# Side-chain requirements of a minibinder against a Chlamydiota PPM-type phosphatase

The site posed a problem of mixed chemistry. A binder had to cover nonpolar side chains on a helix and a neighboring strand while accommodating exposed backbone groups and a rim of both positive and negative charges. This surface belonged to a PPM-type phosphatase domain-containing protein from Chlamydiota, and the binder was a helical miniprotein of 89 residues.

Target sequence: MKIGILRPQFLAFGLSDIGLTRPNNEDVWEALPEVGFFALADGMGGHQAGEIAAKETVAHLCNWAKKVRSRDPVELIIELKSAIEKTNQSIYRMGKSQNALNGMGTTLCCLFWTELGIVYAHVGDSRLYRLRDQKLELLTKDHSLLSKWLDTGELAQKCETPFPYKNVITRAVGTSPKANPEIAFSLPKPNDLYFLSTDGLTDVLSTDDMEKILNRSPNLEDACKRLIQKAKIKGSSDNITLLLIKQIEIHVFPEDLLRQQRDDGARSERVGSDAQRAERASG

Starting binder sequence: MSEEQKKKVMEAADLVEEALAKDPRQLRKFRRLKRRLRKAFAGDDEKDQYREYLMLLGVVYAMENGDIENLDEVEDFDLDELREKRRRR

Modelled complex:
């Protein structure tokens, strides 16, 4: 009989599509399930500048996340905020030092699992949703002129044409000396699904649309594919990117952590320095 | 924490207080937690602010799970103790 140690693991699936109209894809996503860090960014700034800003932002944060050893939620909130601002300053200086990159920036939405739950942060209008008990809830509030307009209440009550600045964001990574990320915390429940998305999806799909697809899909890959397809059918004019994350629990047995050169490879009837067996346990 | 985020957190605390209005014992305990939260937000210690914010989230979590009678368990919710337990596992 084996005795295992309960340890969280992650099931994640990301998908990015250039969409129907854009010549380039300036969206970026990354998943580091071994660390519990996940990020998504929507780049902006003509030519390749938006792609550079998004890629560099996600890369900087992933490199930081790989080196973090603490899983204390309060420490991680502070460290994540600092990491985002350091990344912001790097992108900001790069944009100022090269005319081709001037004004480049990106949105950011990211999660980091802690010992008590999830620290999440965002800058801009890329979003985090949580599916809990079959109900999809938006956890972030867009940093956009539209969001600020709706908060004033009185102006939104006027009978007017559609708000002409609905896609104007008020915060981004790399465009100002400070990113001013909004950071918050979620206490997970069993079967929670976390869902990061750029506005290429959420501009054309309602929360109800996405909730129905998520609840009817048999796995994360199918959900991602159906969501992107639906957004294209609805006429999305932007890059479309999403990342789904679900925490699962597994038991890890100490004896499964094998050295790279296990002796069973020497006697195996298989070809096999089954590198999996020799290297497999190094995790 | 931004002043806007602090305002939203305090609004959530007000809603919790309203939800506890029919339970004087739990309301009294929550009001102590709410005073701690307000004190942390008035200060300059950002770790203290996020710690008290996390405690509020623990109260909301307990209420959503139907554990309102066990607010003592939420008040005793200790990040350091929980972290130590997880580390041993």
């Amino acid at each position: 009989m084996k005795i295992g140690i309960l340890r969280p693991q992650f099931l994640a699936f990301g998908l990015s599509d250039i969409g129907l109209t854009r010549p380039n894809n300036e969206d970026v996503w990354e998943a580091l399930p071994e660390v519990g860090f996940f990020a998504l960014a929507d780049g902006m700034g003509g030519h390749q500048a938006g792609e550079i800003a998004a890629k560099e932002t996600v890369a900087h944060l992933c490199n930081w996340a790989k080196k973090v050893r603490s899983r204390d939620p309060v420490e991680l909130i502070i460290e994540l905020k600092s990491a985002i601002e350091k990344t912001n300053q790097s992108i900001y200086r790069m944009g100022k030092s090269q005319n081709a990159l001037n004004g480049m920036g990106t949105t950011l939405c990211c999660l980091f699992w802690t010992e008590l739950g999830i620290v999440y942060a965002h800058v801009g209008d890329s979003r985090l949703y949580r599916l809990r008990d079959q109900k999809l809830e938006l956890l972030t509030k867009d940093h956009s002129l539209l969001s600020k307009w709706l908060d004033t209440g009185e102006l939104a009550q006027k009978c007017e044409t559609p708000f002409p600045y609905k896609n104007v964001i008020t915060r981004a990574v790399g465009t100002s000396p400070k990113a001013n990320p909004e950071i918050a915390f979620s206490l997970p429940k069993p079967n929670d699904l976390y869902f990061l998305s750029t506005d290429g999806l959420t501009d054309v799909l309602s929360t109800d649309d996405m909730e129905k697809i998520l609840n009817r899909s048999p796995n994360l890959e199918d959900a991602c594919k159906r969501l992107i397809q639906k957004a294209k059918i609805k006429g999305s004019s932007d890059n479309i990117t999403l990342l789904l994350i679900k925490q699962i629990e597994i038991h890890v047995f100490p004896e499964d952590l094998l050295r790279q050169q296990r002796d069973d490879g020497a006697r195996s009837e298989r070809v096999g320095s089954d590198a999996q067996r020799a290297e497999r346990a190094s995790g | 924490m931004s002043e806007e985020q602090k305002k939203k957190v305090m609004e959530a605390a007000d809603l919790v207080e309203e939800a506890l209005a029919k339970d004087p014992r739990q309301l009294r305990k929550f009001r102590r937690l709410k005073r701690r939260l307000r004190k942390a937000f008035a200060g300059d210690d950002e770790k203290d602010q996020y710690r008290e914010y996390l405690m509020l989230l623990g109260v909301v979590y307990a209420m959503e799970n139907g554990d309102i009678e066990n607010l003592d368990e939420v008040e005793d919710f200790d990040l350091d103790e929980l972290r130590e337990k997880r580390r041993r596992r």

All structures and outcomes here were computed predictions, and none was measured in an assay. Each candidate carried one or two swaps and was compared with its parent, the best design up to that point, termed the incumbent.

In the starting model, binder helix 3 ran from the target helix bearing P73, V74, I77 and I78, across strand residues A184 and F185, to loop residues L187 and K189. Binder helix 1 met the same strand at I183, and helix 4 rested on the target's E115 and L116.

## The rim of the interface

The first candidate combined Q5F and R89T. Binder Q5 had hydrogen-bonded to the backbone of target I183, whereas R89 had no lasting partner. The pair was predicted to leave binding about the same. F5 lay against target A184, binder E4 and K8 formed salt bridges with target R171 and E182, and binder L57 left target L187. Gains may have offset losses, and the incumbent was retained.

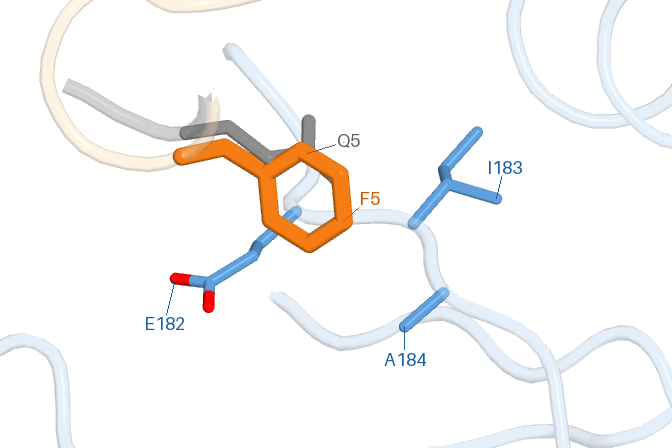
Q5F near target E182, I183 and A184, with the old side chain in gray, the new one in orange and target residues in blue. Each close-up shows one of several predicted models, with close polar atoms joined by dashes; a bond that most other predictions lack is treated as absent in the text.

K8N and L82W replaced a lysine without a stable target contact and a leucine that rested on target L116. In models of the complex, this candidate bound about as favorably as the incumbent and was not kept. Neither new residue engaged the target. Binder Y53 lost its hydrogen bond to the target F185 backbone and L57 left target L187, perhaps balanced by a new salt bridge from binder K47 to target E75.

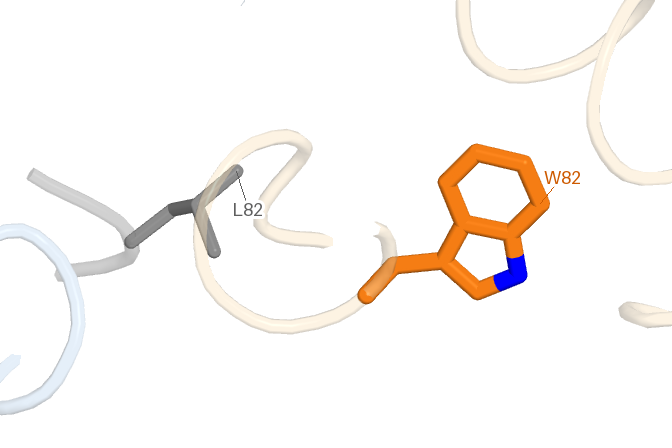
L82W, with the old binder superposed on the new pose and no target residue near enough to draw.

K8R altered the same lysine, while Y61Q replaced a tyrosine lying against target L187 and K189. With both in place, the binder was expected to bind better, and it became the incumbent. R8 formed a salt bridge with target E182 and lay against K141 despite their like charges. Q61 preserved the tyrosine's contacts and added a hydrogen bond to the target L187 backbone. Elsewhere, binder K47 paired with target E75, and Y53 lost its backbone hydrogen bond. Better polar pairing probably helped, although neither swap was isolated.

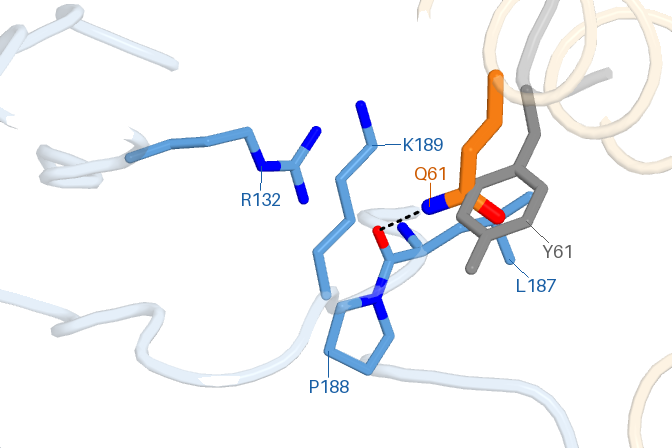
Y61Q among target R132, L187, P188 and K189.

## Helix 3 and the nonpolar patch

Y50V shortened a binder side chain that sat against target I77. The prediction: a far worse binder. No reliable bound arrangement emerged, so new contacts could not be assigned. Removing the ring may have cost packing that the rest of this design could not make up.

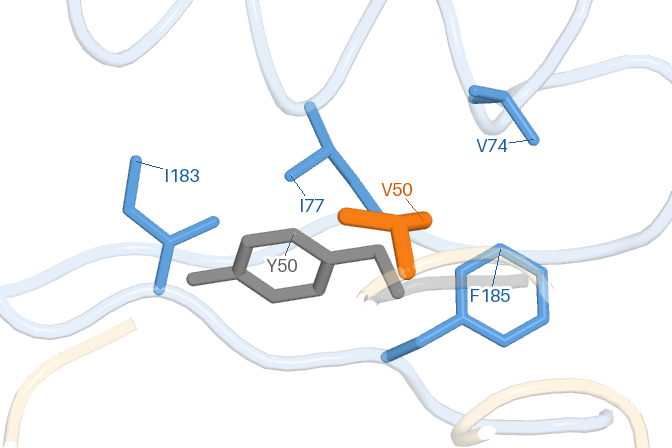
Y50V beside target V74, I77, I183 and F185.

R51L replaced an arginine that only grazed target V74. The swap was predicted to weaken binding greatly, and the binder could not be placed with confidence. So marginal a contact did not explain the loss, though the arginine might have supported the binder's own fold.

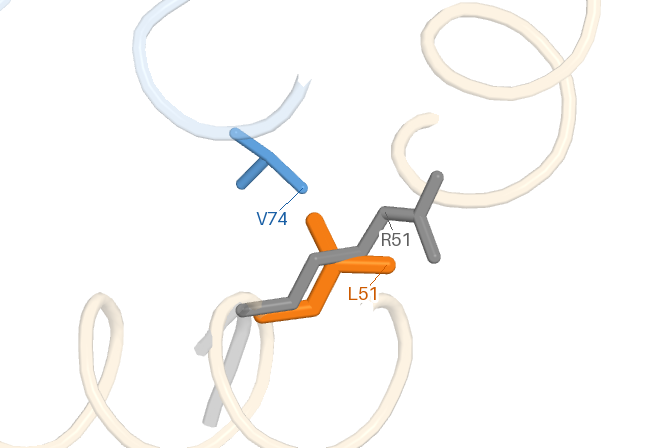
R51L near target V74, with the variant superposed on the earlier design's pose.

Y50K put a charged, flexible chain where tyrosine had met target I77. In the modelled complex, this candidate bound far less favorably than the incumbent and had no well-defined position. An amino group would probably be costly to strip of water among these nonpolar neighbors.

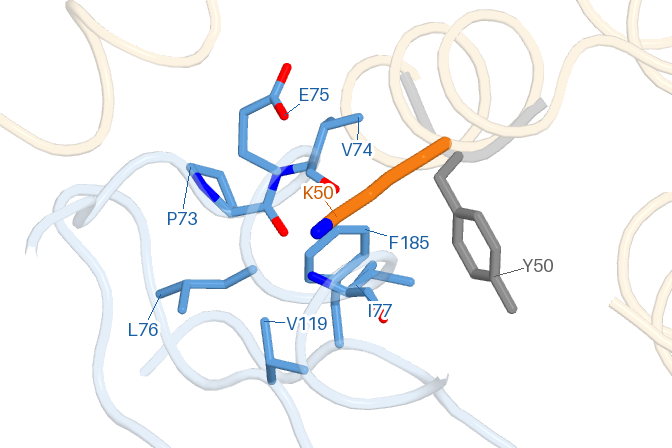
Y50K superposed on the earlier pose, near target residues including P73, V74, I77 and F185.

Y50F and Y53H changed the tyrosines that contacted target I77 and A184, respectively. With these swaps in place, the binder was expected to bind far worse, and its placement was uncertain. Keeping rings at both positions was evidently insufficient. The missing hydroxyl at 50, the smaller and more polar ring at 53, or both could have been responsible.

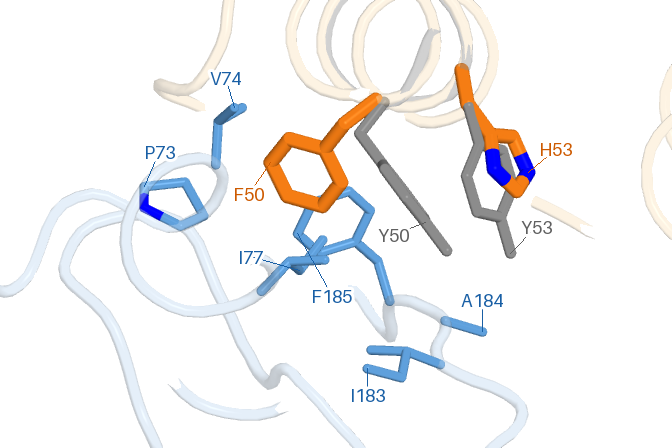
Y50F and Y53H superposed on the earlier pose, near target V74, I77, A184 and F185.

## Charged edges and the center of helix 3

R8W and E64Y replaced the arginine that contacted target K141 and E182 and the glutamate paired with target K189. The computed result: a much worse binder, without a dependable bound structure. Each swap exchanged a salt-bridging residue for an uncharged aromatic one, a plausible penalty on a charged rim, but their effects could not be separated.

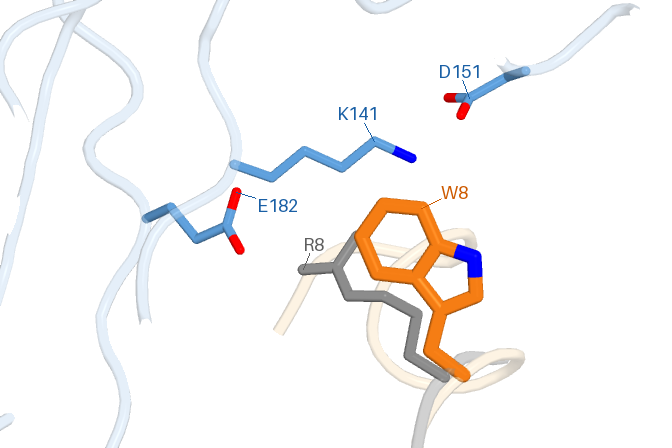
R8W superposed on the earlier pose, near target K141, D151 and E182.

Y50R and L57M changed the tyrosine against target I77 and a leucine against target F185 and L187. Together they were predicted to weaken binding sharply, leaving no trustworthy contacts to inspect. By analogy with Y50K, a charge in the nonpolar patch was a likely cause, although this pair alone could not establish that.

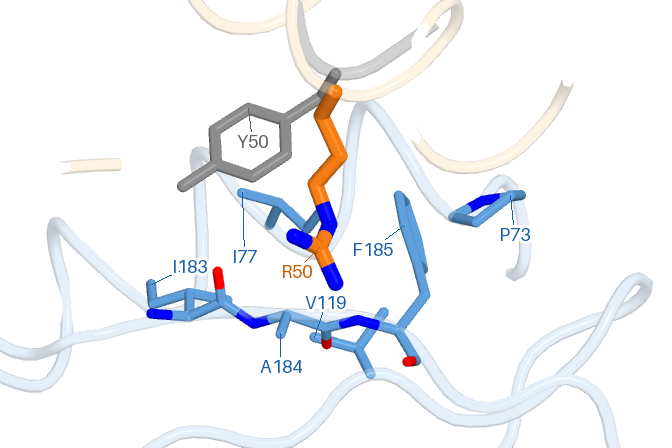
Y50R superposed on the earlier pose, near target P73, I77, I183 and F185.

L54Q introduced an amide where leucine had nestled against target P73 and F185. In the models, this candidate bound far less favorably than the incumbent and found no convincing position. Because glutamine is close to leucine in size, its polarity was the likelier problem, as neither target side chain offered it a conventional hydrogen bond.

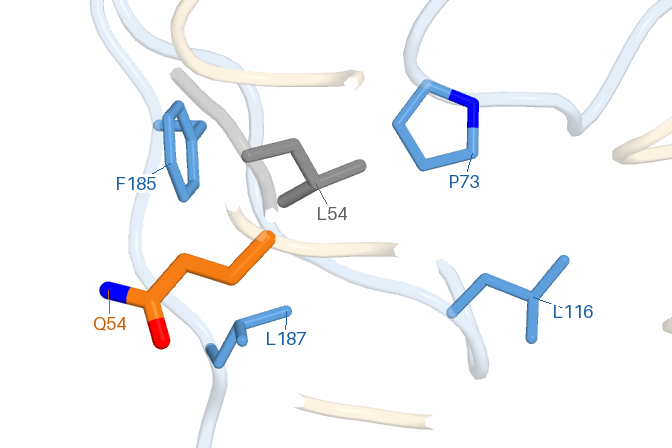
L54Q among target P73, L116, F185 and L187.

## Helix 3 and the binder's C-terminal region

Q61I and R89F replaced the glutamine that engaged target L187 and K189 and the terminal arginine, which had no steady partner. With both in place, the binder was expected to bind about as well as the incumbent, which was retained. It adopted a different pose, however, with I61 against target I77, A184 and F185. The new nonpolar residue may have favored that patch, so the tie did not show that isoleucine could fill glutamine's role.

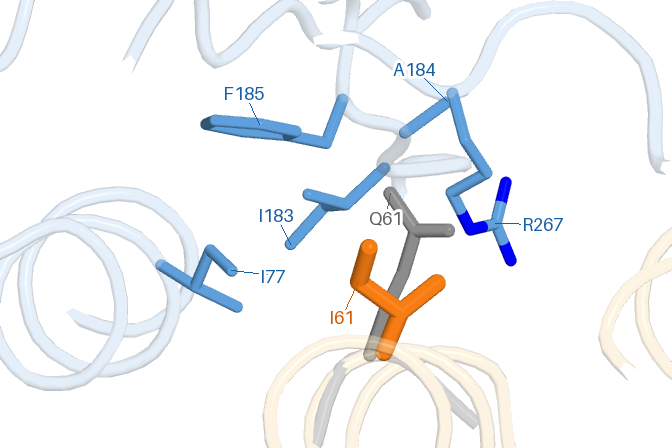
Q61I near target I77, I183, A184 and F185, with the old binder superposed on the new pose.

Y50V was next combined with R86L, replacing the tyrosine on target I77 and an arginine on target L116. The prediction: a better binder, and the new incumbent. V50 contacted target V74 and I77, while L86 lay against target L187. Binder Y53 regained its hydrogen bond to the target F185 backbone, L54 reached target V74, and E4 paired with target R171. Binder K47 and E64 lost their salt bridges, and L57 left target L187.

This candidate differed from the single Y50V candidate only by R86L, so the effect of valine depended on position 86. A nonpolar anchor on helix 4 may have stabilized a seating that suited the smaller residue. R86L was never examined alone, leaving open whether valine helped or was merely tolerated.

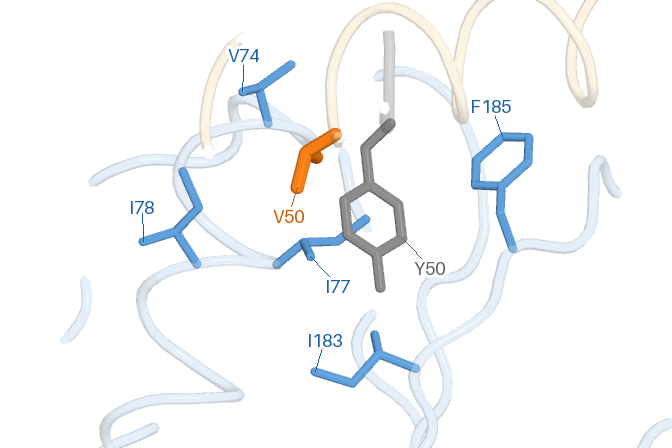
Y50V among target V74, I77, I78, I183 and F185.

E46W and V50W replaced a glutamate that touched target I78 and paired with K81, and the valine against target V74 and I77. The swaps were predicted to weaken binding severely, and no credible complex resulted. Crowding by the large rings, loss of the salt bridge, or both could have displaced helix 3.

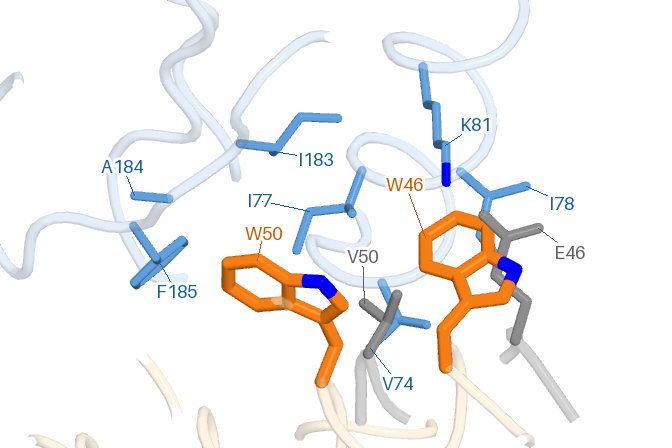
E46W and V50W near target V74, I77, I78, K81 and F185.

## Around target F185 and the flanking loops

A62L enlarged an alanine that had only brushed target L187. In the modelled complex, this candidate bound less favorably than the incumbent. L62 found no stable target contact. Binder Q61 gained a hydrogen bond to the target P188 backbone and R83 reached target L116, but binder E4, Y53 and L54 lost contacts with target R171, A184 and V74, respectively. The added bulk may have shifted the binder away from its central packing.

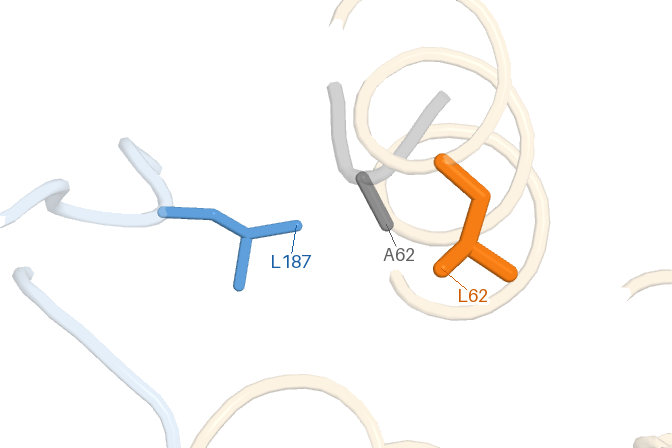
A62L beside target L187.

L57M, now on its own, changed a leucine that made only glancing contact with target F185. With methionine in place, the binder was expected to bind better, and it became the incumbent. M57 touched F185 just as lightly, so the contacts did not explain the gain. An unbranched, flexible side chain may simply have fitted more easily.

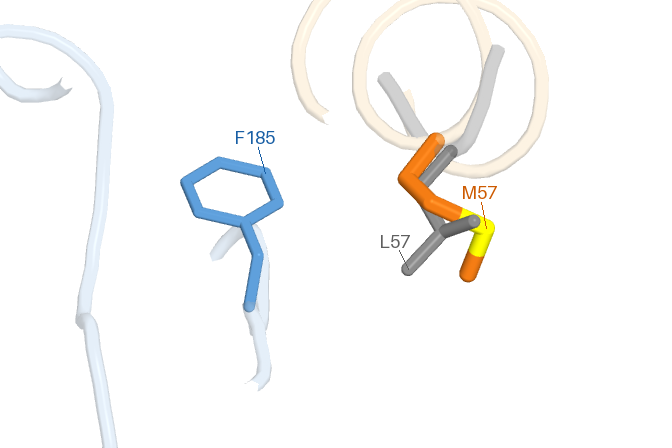
L57M beside target F185.

R8L and L82Q replaced the arginine that engaged target K141 and E182 and the leucine resting on target L116. The computed result: a far worse binder, with no reliable placement. One swap removed a salt bridge and the other made a nonpolar contact polar, and either could have accounted for the loss.

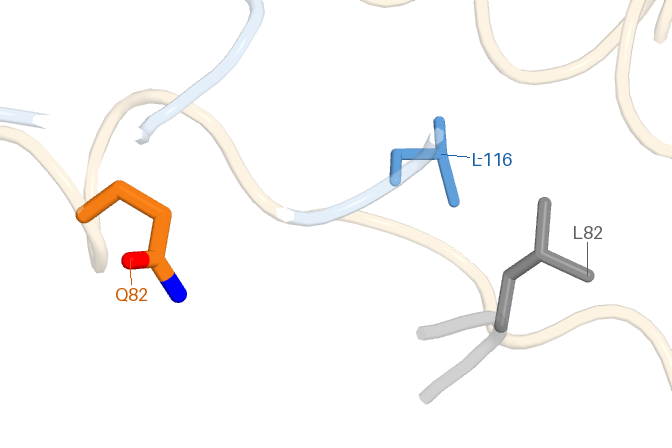
L82Q near target L116, with the variant superposed on the earlier pose.

## The interface as a whole

The best design carried K8R, Y50V, L57M, Y61Q and R86L. It was predicted to bind far better than the starting design, and its interface was modelled with confidence.

Final binder sequence: MSEEQKKRVMEAADLVEEALAKDPRQLRKFRRLKRRLRKAFAGDDEKDQVREYLMLMGVVQAMENGDIENLDEVEDFDLDELREKLRRR

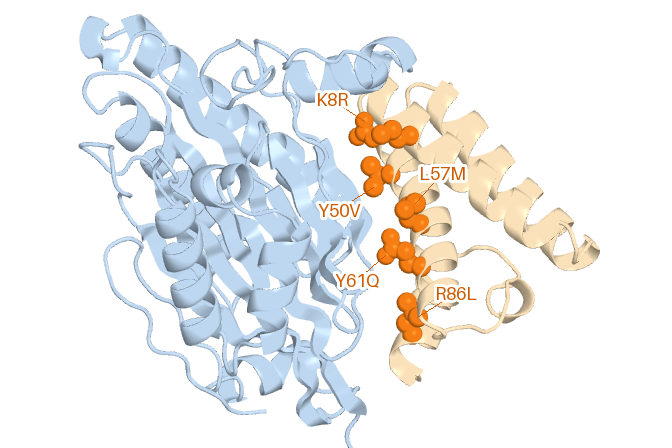
The final complex, with the target in pale blue, the binder in pale orange and side chains that differ from the start as orange spheres.

The predictions favored a largely nonpolar center on binder helix 3. L54 covered target P73, V74, I77 and F185, while Y53 lay on target A184 and F185 and hydrogen-bonded to the strand backbone. Methionine was preferred to leucine at 57. Position 50 accepted tyrosine or, when accompanied by L86 against target L187, valine.

Around that center, the favored design matched polar groups to polar partners. Binder Q5, Q61 and N65 offered amides to the target backbone at I183, F185 and L187, and binder R8, E46 and R83 paired with target E182, K81 and E115, respectively. Binder L82 covered target L116. Support for these outer positions was less direct, resting on paired swaps or on modelled contacts alone.

The predictions disfavored positive charge at binder position 50, a polar residue at 54, and leucine at 51 or 62, even though the original residues at those last two positions scarcely met the target. They also disfavored tryptophans at 46 and 50 together, Y50F with Y53H, and both paired swaps that removed R8. Overall, they favored nonpolar side chains sized to the central patch, with amides and complementary charges kept along the rim.